# Recognition of a cupin surface by a helical minibinder

The surface at issue belongs to a cupin type-1 domain-containing protein from Bacillales. It consists mostly of loops, with smaller contributions from strand and helix, and it mixes charged and polar side chains with prolines, alanines and larger hydrophobic groups.

Target, possibly one domain of a longer protein: MLVPGLTAGHYEDCPVHKIAAADKNKFVLLCDGKTLPFVSVIEIFDKDGKTPPNTHADAHEYFYVIAGEGIAAVDGKSIPIKPGSFFVVDPGHVHEVHNTGEGRLYVLTTMVPDEKFSDLILAGPKASLDEEDLRVLRGV

Starting binder, 82 residues: DDDDDDDDDDEEEEEIVAEAEYAMRMKKHMFLNLNKEPSDGLKEEFIEFLQRYVRDIIEEHGLSKKDARRARRVMRDVLKDL

Computed backbone of the complex, before any changes:
């Protein structure tokens, strides 16, 4: 950290990981919950990519759709999501996010607190942003 | 009759196994966050839960013997430090 009181960067310089090697989803780790009281990522879903059903004991999870289209399901009820959609999942509620579009789905996701999600991401295989990701993220 | 499968089936099953690994790692993560110091009995219940999960994935997708073994190996790897 070069400037006290400020954490800053650019997504192109951030670590990129998958949780499983052949997974269709990858995470750009913007804000690491080891150094901040939350984690924030760009979650990138390849075609047909989805999260497993998941819940967090103490964290609120905020989602903002940057690009692409999909569905968010919370406790079995689904809503469509598109660029500019946002939603927050309260602790203890089961949710899923599915890419249902023809391209990739890009979602800014923040969990407060982290609940070691940064560690889960960093423990997985390294990945990278490709030309399609850069084209999409630079064009928004 | 000879097996006419080609590499396409292997790639599809690899994706299924990779999705299952992601799900199992997330389920373990959630289990440990909900249960900071789980008893041996509670750990055993979680192990049985993942065993059922893997069995269901194998049956639902009709995984080959090779990929069913891979899915079970991934489960054991996920569970090794539980």
């Amino acid at each position: 950290m070069l400037v006290p009181g400020l954490t800053a960067g650019h997504y192109e310089d951030c670590p990129v990981h998958k949780i499983a090697a052949a997974d269709k989803n990858k995470f750009v780790l913007l804000c690491d919950g080891k150094t901040l009281p939350f984690v924030s990522v760009i979650e990138i879903f390849d075609k047909d990519g989805k999260t497993p059903p998941n819940t967090h004991a103490d964290a609120h999870e905020y989602f903002y759709v940057i690009a692409g289209e999909g569905i968010a399901a919370v406790d079995g009820k689904s809503i469509p999501i598109k660029p500019g959609s946002f939603f927050v999942v309260d602790p203890g509620h089961v949710h899923e996010v599915h890419n249902t579009g023809e391209g990739r789905l890009y979602v800014l996701t923040t969990m407060v607190p982290d609940e070691k999600f940064s560690d889960l991401i960093l423990a997985g295989p390294k990945a990278s942003l490709d030309e399609e990701d850069l084209r999409v993220l630079r064009g928004v | 009759d000879d097996d006419d499968d080609d590499d396409d089936d292997d790639e599809e099953e690899e994706e299924i196994v990779a999705e299952a690994e992601y799900a199992m790692r997330m389920k373990k993560h959630m289990f440990l966050n909900l249960n900071k110091e789980p008893s041996d009995g509670l750990k055993e219940e979680f192990i049985e839960f993942l065993q059922r999960y893997v069995r269901d994935i194998i049956e639902e997708h009709g995984l080959s013997k090779k990929d069913a073994r891979r899915a079970r190996r991934v489960m054991r790897d996920v569970l090794k430090d539980l």

All structures and binding outcomes here are computed predictions, and none has been measured in an assay. Each mutant is built on and compared with the reference, the best design up to that point. Substitutions always refer to the binder. The starting design, which is the initial reference, has no reliable placement on the target.

## Y22H

Y22 lies in the binder's first helix and has no assignable contacts. Applied to this binder, Y22H is predicted to be neutral for binding. The mutant also lacks a reliable pose, so the comparison says little about which ring suits the position. The reference stays.

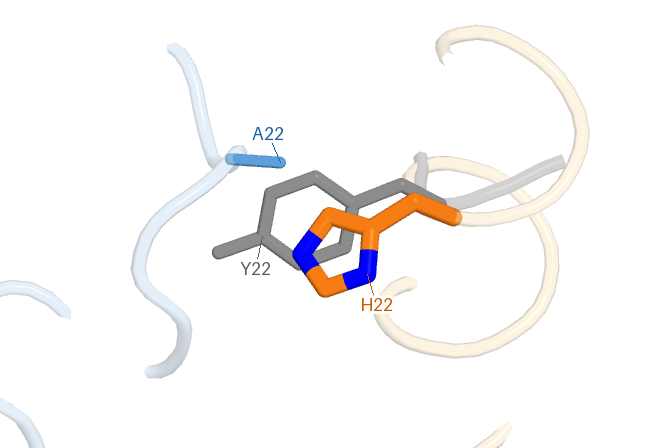
Y22H near target A22, with the old side chain in gray, the new one in orange and target residues in blue. Here and below, any dashes link polar atoms that lie close in one sampled model; the text counts only contacts that most of the models share.

## E15D + M30K

These substitutions shorten an acidic side chain and turn a hydrophobic one basic, both in the first helix and both without known partners. Predicted affinity decreases, and the pair is dropped. The binder's placement remains uncertain, so contacts cannot explain the loss.

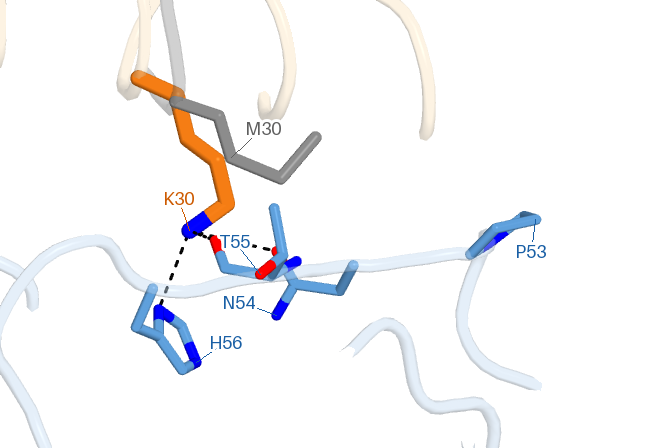
M30K with target P53, N54, T55 and H56.

## Y22F + A23V

Still without a defined interface, Y22 loses its hydroxyl and A23 gains a branched side chain. Introduced together, the two are a predicted setback and are not kept. No dependable pose emerges to show which is responsible.

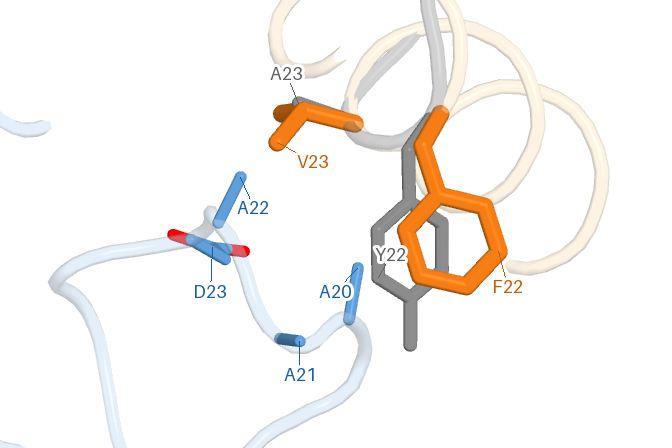
Y22F + A23V with target A20, A21, A22 and D23.

## M30E

M30, whose partners are still undefined, becomes an acid of similar length. M30E is predicted to be beneficial, and this mutant becomes the reference. The binder now has a credible pose, in which E30 rests against target N54 and T55 and hydrogen-bonds to the T55 backbone. A carboxylate can accept a bond from an exposed backbone amide, which may help fix the helix against this loop.

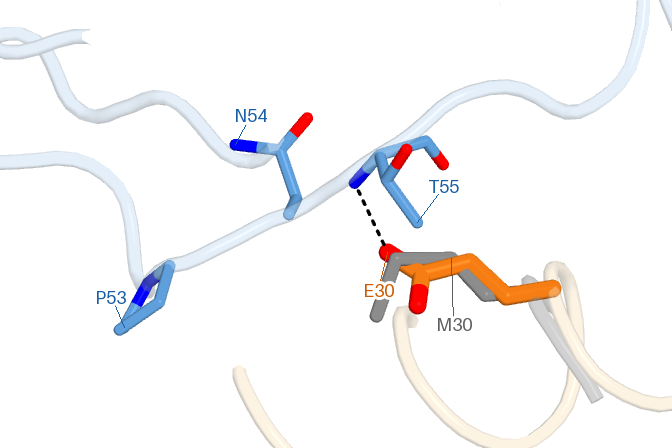
M30E with target P53, N54 and T55.

## H29Y

Binder H29 hydrogen-bonds to the backbone of target E115 and lies against K116, F117 and L120. Following H29Y, predicted affinity is maintained, and the reference is unchanged. Tyrosine preserves the hydrogen bond and the contacts with F117 and L120, though not with K116. Either polar aromatic ring seems able to do the job in this setting.

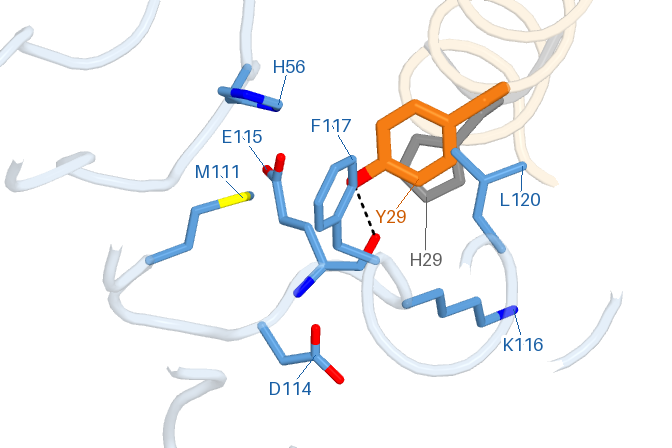
H29Y with target H56, M111, D114, E115, K116, F117 and L120.

## L34F

Further along the first helix, L34 touches only target A57. L34F is a predicted improvement and is carried forward. Phenylalanine spans target T55, H56 and A57, while binder H29 loses contact with K116. The broad ring probably covers more of this loop than leucine can.

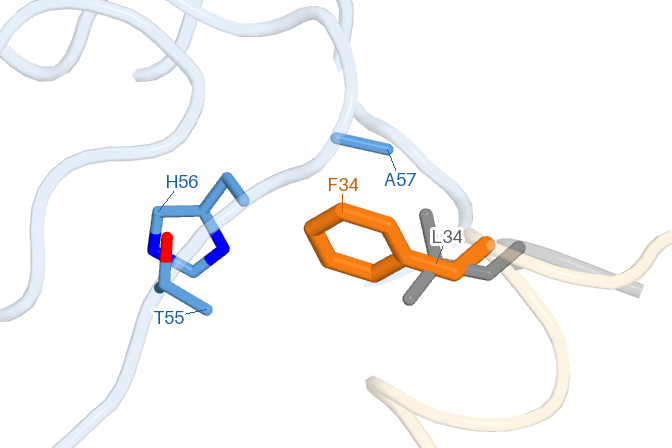
L34F with target T55, H56 and A57.

## E19Y + H29Y + E30M

In the reference, binder E19 only grazes target K50. H29 meets F117, L120 and the E115 backbone, and E30 lies against N54 and T55 with its backbone hydrogen bond. Applied together, the three substitutions are predicted to be beneficial, and all enter the reference.

Y19 lies against target K50 and P52, plausibly because an aromatic face suits a proline ring and the aliphatic part of a lysine. Y29 retains the histidine's contacts and adds H56 and K116. The restored M30 still covers N54 and T55 without the hydrogen bond, so that bond is evidently dispensable here. No single substitution can take the credit.

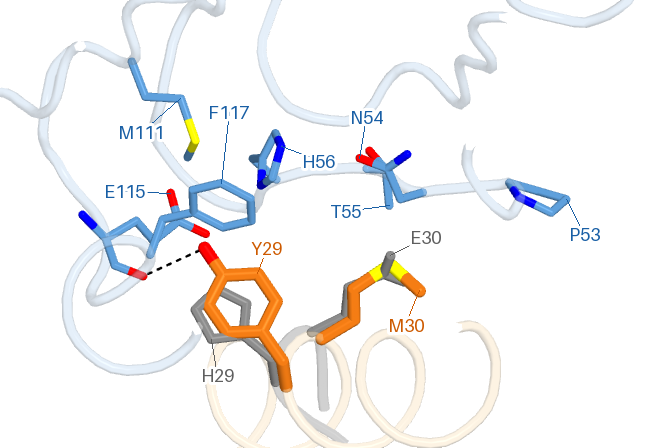
H29Y and E30M with target P53, N54, T55, H56, M111, E115 and F117.

## N33H

Binder N33 sits against target E115 and hydrogen-bonds to its backbone. With N33H, predicted affinity decreases sharply, and the mutant is discarded. It no longer has a reliable pose. Histidine can also form hydrogen bonds, but its bulkier ring probably cannot reproduce the reach and angle of the small amide.

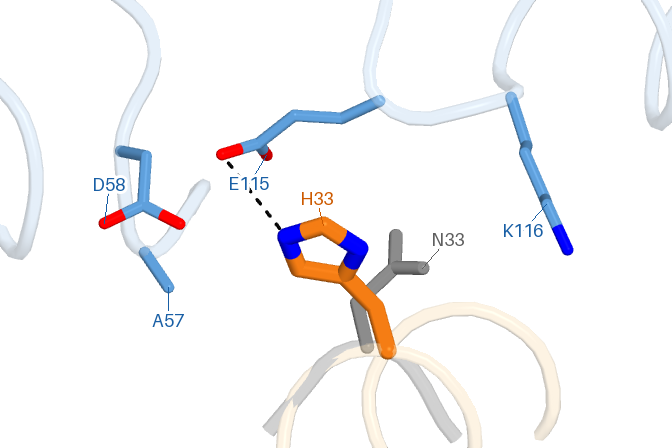
N33H with target A57, D58, E115 and K116.

## Y22H in the docked binder

Binder Y22 now touches target I19, D23, N25, T51 and P52, bridging two loops. Introduced here, Y22H is a large predicted setback, and tyrosine is retained. The binder loses its defined placement, perhaps because the smaller, more polar ring cannot fill the space between the loops. The same substitution appears neutral in the starting design, where there is no settled interface to lose.

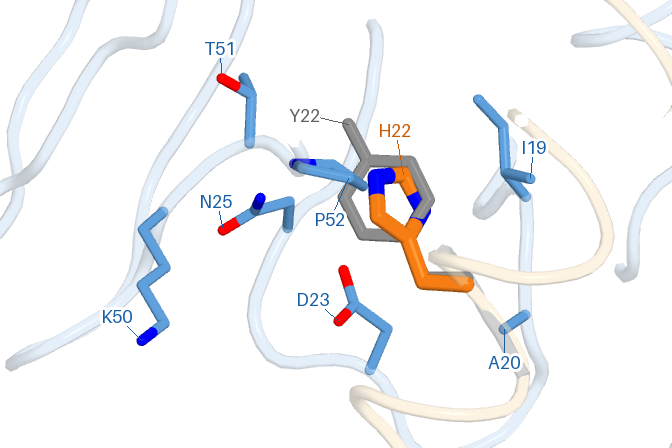
Y22H with target I19, A20, D23, N25, K50, T51 and P52.

## D5E + K27M + Q51R

Binder D5 in the N-terminal loop, K27 in the first helix and Q51 in the second make no lasting contact with the target. The combination is predicted to be neutral and is not adopted. The new side chains also stay clear of the target, consistent with the lack of effect.

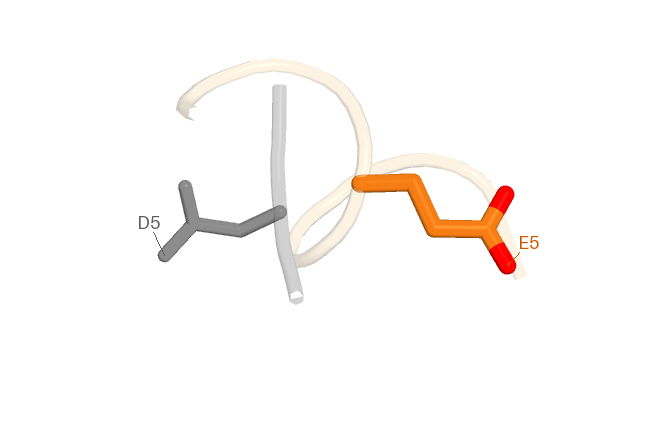
D5E, with no target residue close enough to draw.

## A18G + E37N + R52K

Binder A18 rests on target A22, whereas E37 in a loop and R52 in the second helix have no steady partners. Following these substitutions, predicted affinity increases, and the mutant becomes the reference. G18 lightly brushes target A20, A22 and D23, while N37 and K52 remain out of contact. Removing the methyl group may let the helix settle against the loop, although the three effects are not separated.

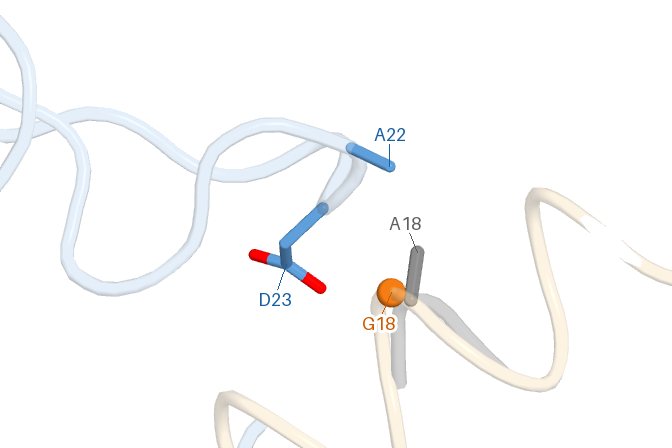
A18G with target A22 and D23.

## E13N

E13, early in the first helix, does not engage the target. E13N is a neutral change in the prediction, so the reference stands. Asparagine finds no partner either, and the charge here appears unimportant.

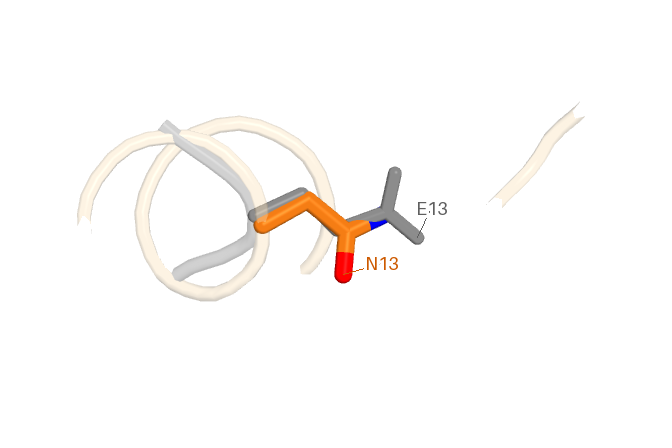
E13N, with no target residue close enough to draw.

## I57T + G62K

I57 in the binder's second helix and G62 in the following loop are both away from the interface. Applied to this binder, the pair is predicted to be neutral and is set aside. Neither more polar replacement picks up a target contact.

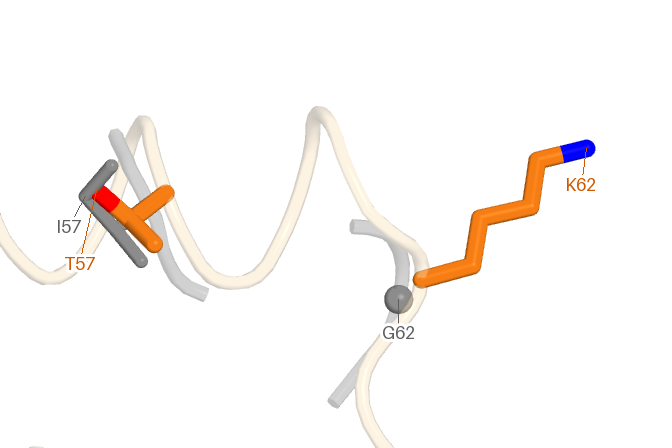
I57T + G62K, with no target residue close enough to draw.

## G18L

Binder G18 skims target A20, A22 and D23. After G18L, predicted affinity falls steeply, and glycine stays. Leucine presses on target A22, and binder R25 gains a contact with A20, yet these contacts bring no net benefit. Since alanine and glycine both occur in better designs, the likely problem is bulk where the helix passes close to the loop.

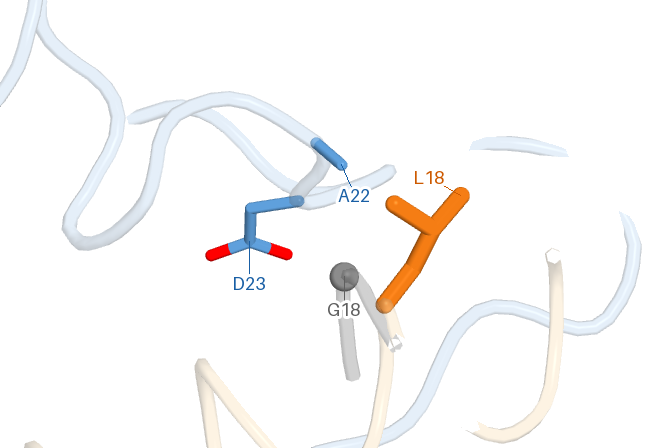
G18L with target A22 and D23.

## Y29H + K52R

Binder Y29 lies against target H56, F117 and L120 and hydrogen-bonds to the E115 backbone, while K52 has no target partner. Introduced together, these two reversions are a major predicted setback and are rejected. No reliable pose remains. Position 29 is the more natural suspect because it is in the interface, but histidine and tyrosine perform alike there in an earlier design. Its preference may depend on the surrounding sequence, and a contribution from K52R cannot be excluded.

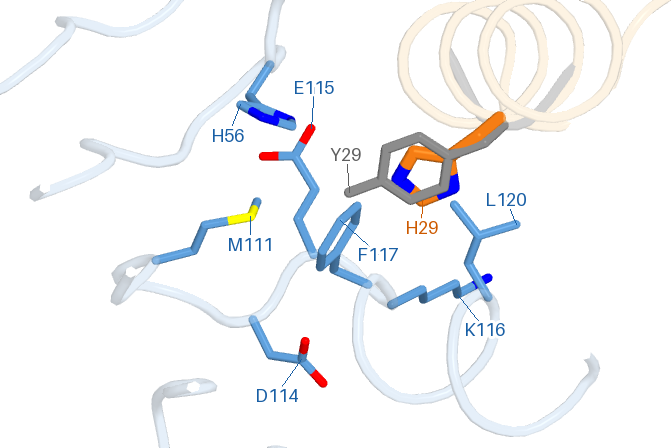
Y29H with target H56, M111, D114, E115, K116, F117 and L120.

## F49K

F49, in the binder's second helix, has no sustained target contact. F49K is predicted to be neutral, and the reference is kept. Lysine also makes no contact, which may be why so large a chemical change matters so little.

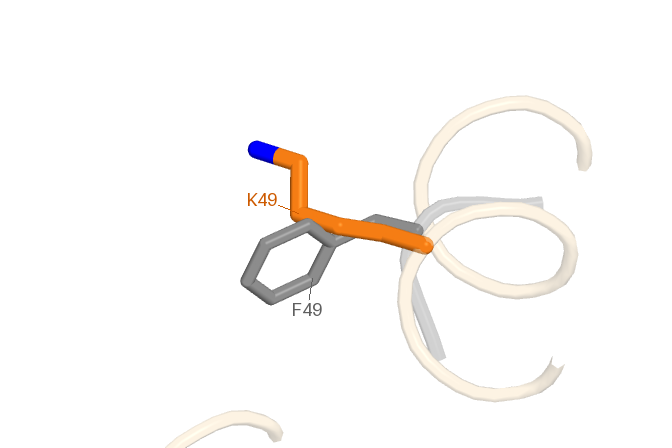
F49K, with no target residue close enough to draw.

## D6S + E44R + D67H

These three acidic residues, one in each binder helix, all lack steady target contacts. On their replacement, predicted affinity decreases greatly, and the mutant is dropped. The new residues do not engage the target either, and binder Y29 even gains a hydrogen bond to target H56. The contacts do not explain the loss, though the shift toward positive charge might play a part.

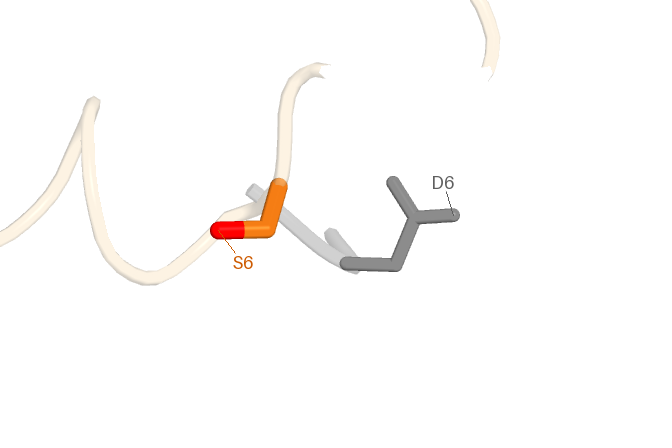
D6S, with no target residue close enough to draw.

## A71L + V74I

A71 and V74 lie in the binder's third helix, out of contact with the target. Enlarging both is a predicted improvement, and the pair is adopted. Neither new residue reaches the target, but contacts shift along the first helix. Binder E21 gains hydrogen bonds to the backbone of target A21 and A22, and binder R25 meets A20. Binder E15 loses its contact and salt bridge with target K24. Altered packing within the binder may adjust how the first helix is presented.

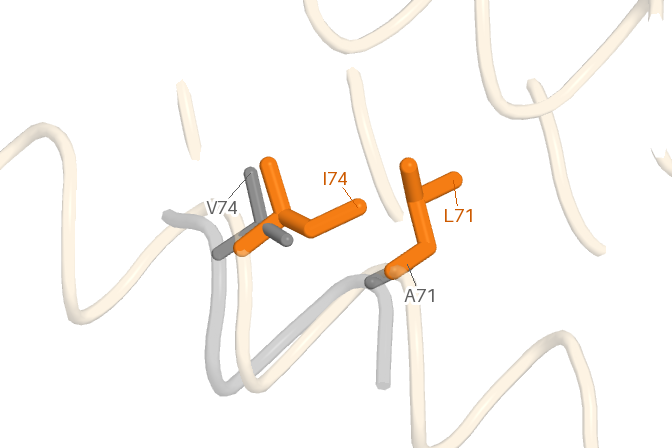
A71L + V74I, with no target residue close enough to draw.

## What the target asks of a binder

The A71L + V74I mutant is the best design overall, with a confidently modelled interface and far better predicted binding than the start. It carries A18G + E19Y + L34F + H29Y + E37N + R52K + A71L + V74I, with position 30 back at methionine.

Its sequence: DDDDDDDDDDEEEEEIVGYAEYAMRMKKYMFLNFNKNPSDGLKEEFIEFLQKYVRDIIEEHGLSKKDARRLRRIMRDVLKDL

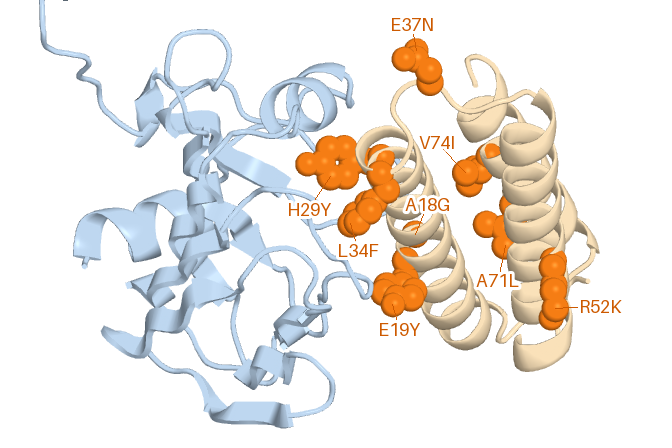
The whole final complex, with the target in pale blue, the binder in pale orange and side chains that differ from the start as orange spheres.

The predictions favor one helix, with binder positions 19 to 34 carrying the interface, and aromatic side chains spaced along it. Y19 covers target K50 and P52, Y22 bridges the loops bearing I19 and P52, Y29 meets H56, F117 and L120, and F34 spans T55 to A57. Of these, Y22 and F34 have the clearest support from single substitutions.

Between the rings, the model places nonpolar side chains: binder A23 on target P52, M26 on P52, N54 and F117, and M30 on N54 and T55, where glutamate also serves. The hydrogen bonds go to the target's backbone, from binder E21 to A21 and A22, and from Y29 and the compact amide of N33 to E115. Binder R25 adds packing against target I19 and A20.

The predictions favor a very small residue at position 18 and larger hydrophobic residues at 71 and 74, taken as a pair. They argue against bulk at 18, histidine at 22 or 33, and the joint reversion of 29 and 52. Many positions outside the interface tolerate change, but replacing the acids at 6, 44 and 67 together is predicted to be costly even though none touches the target.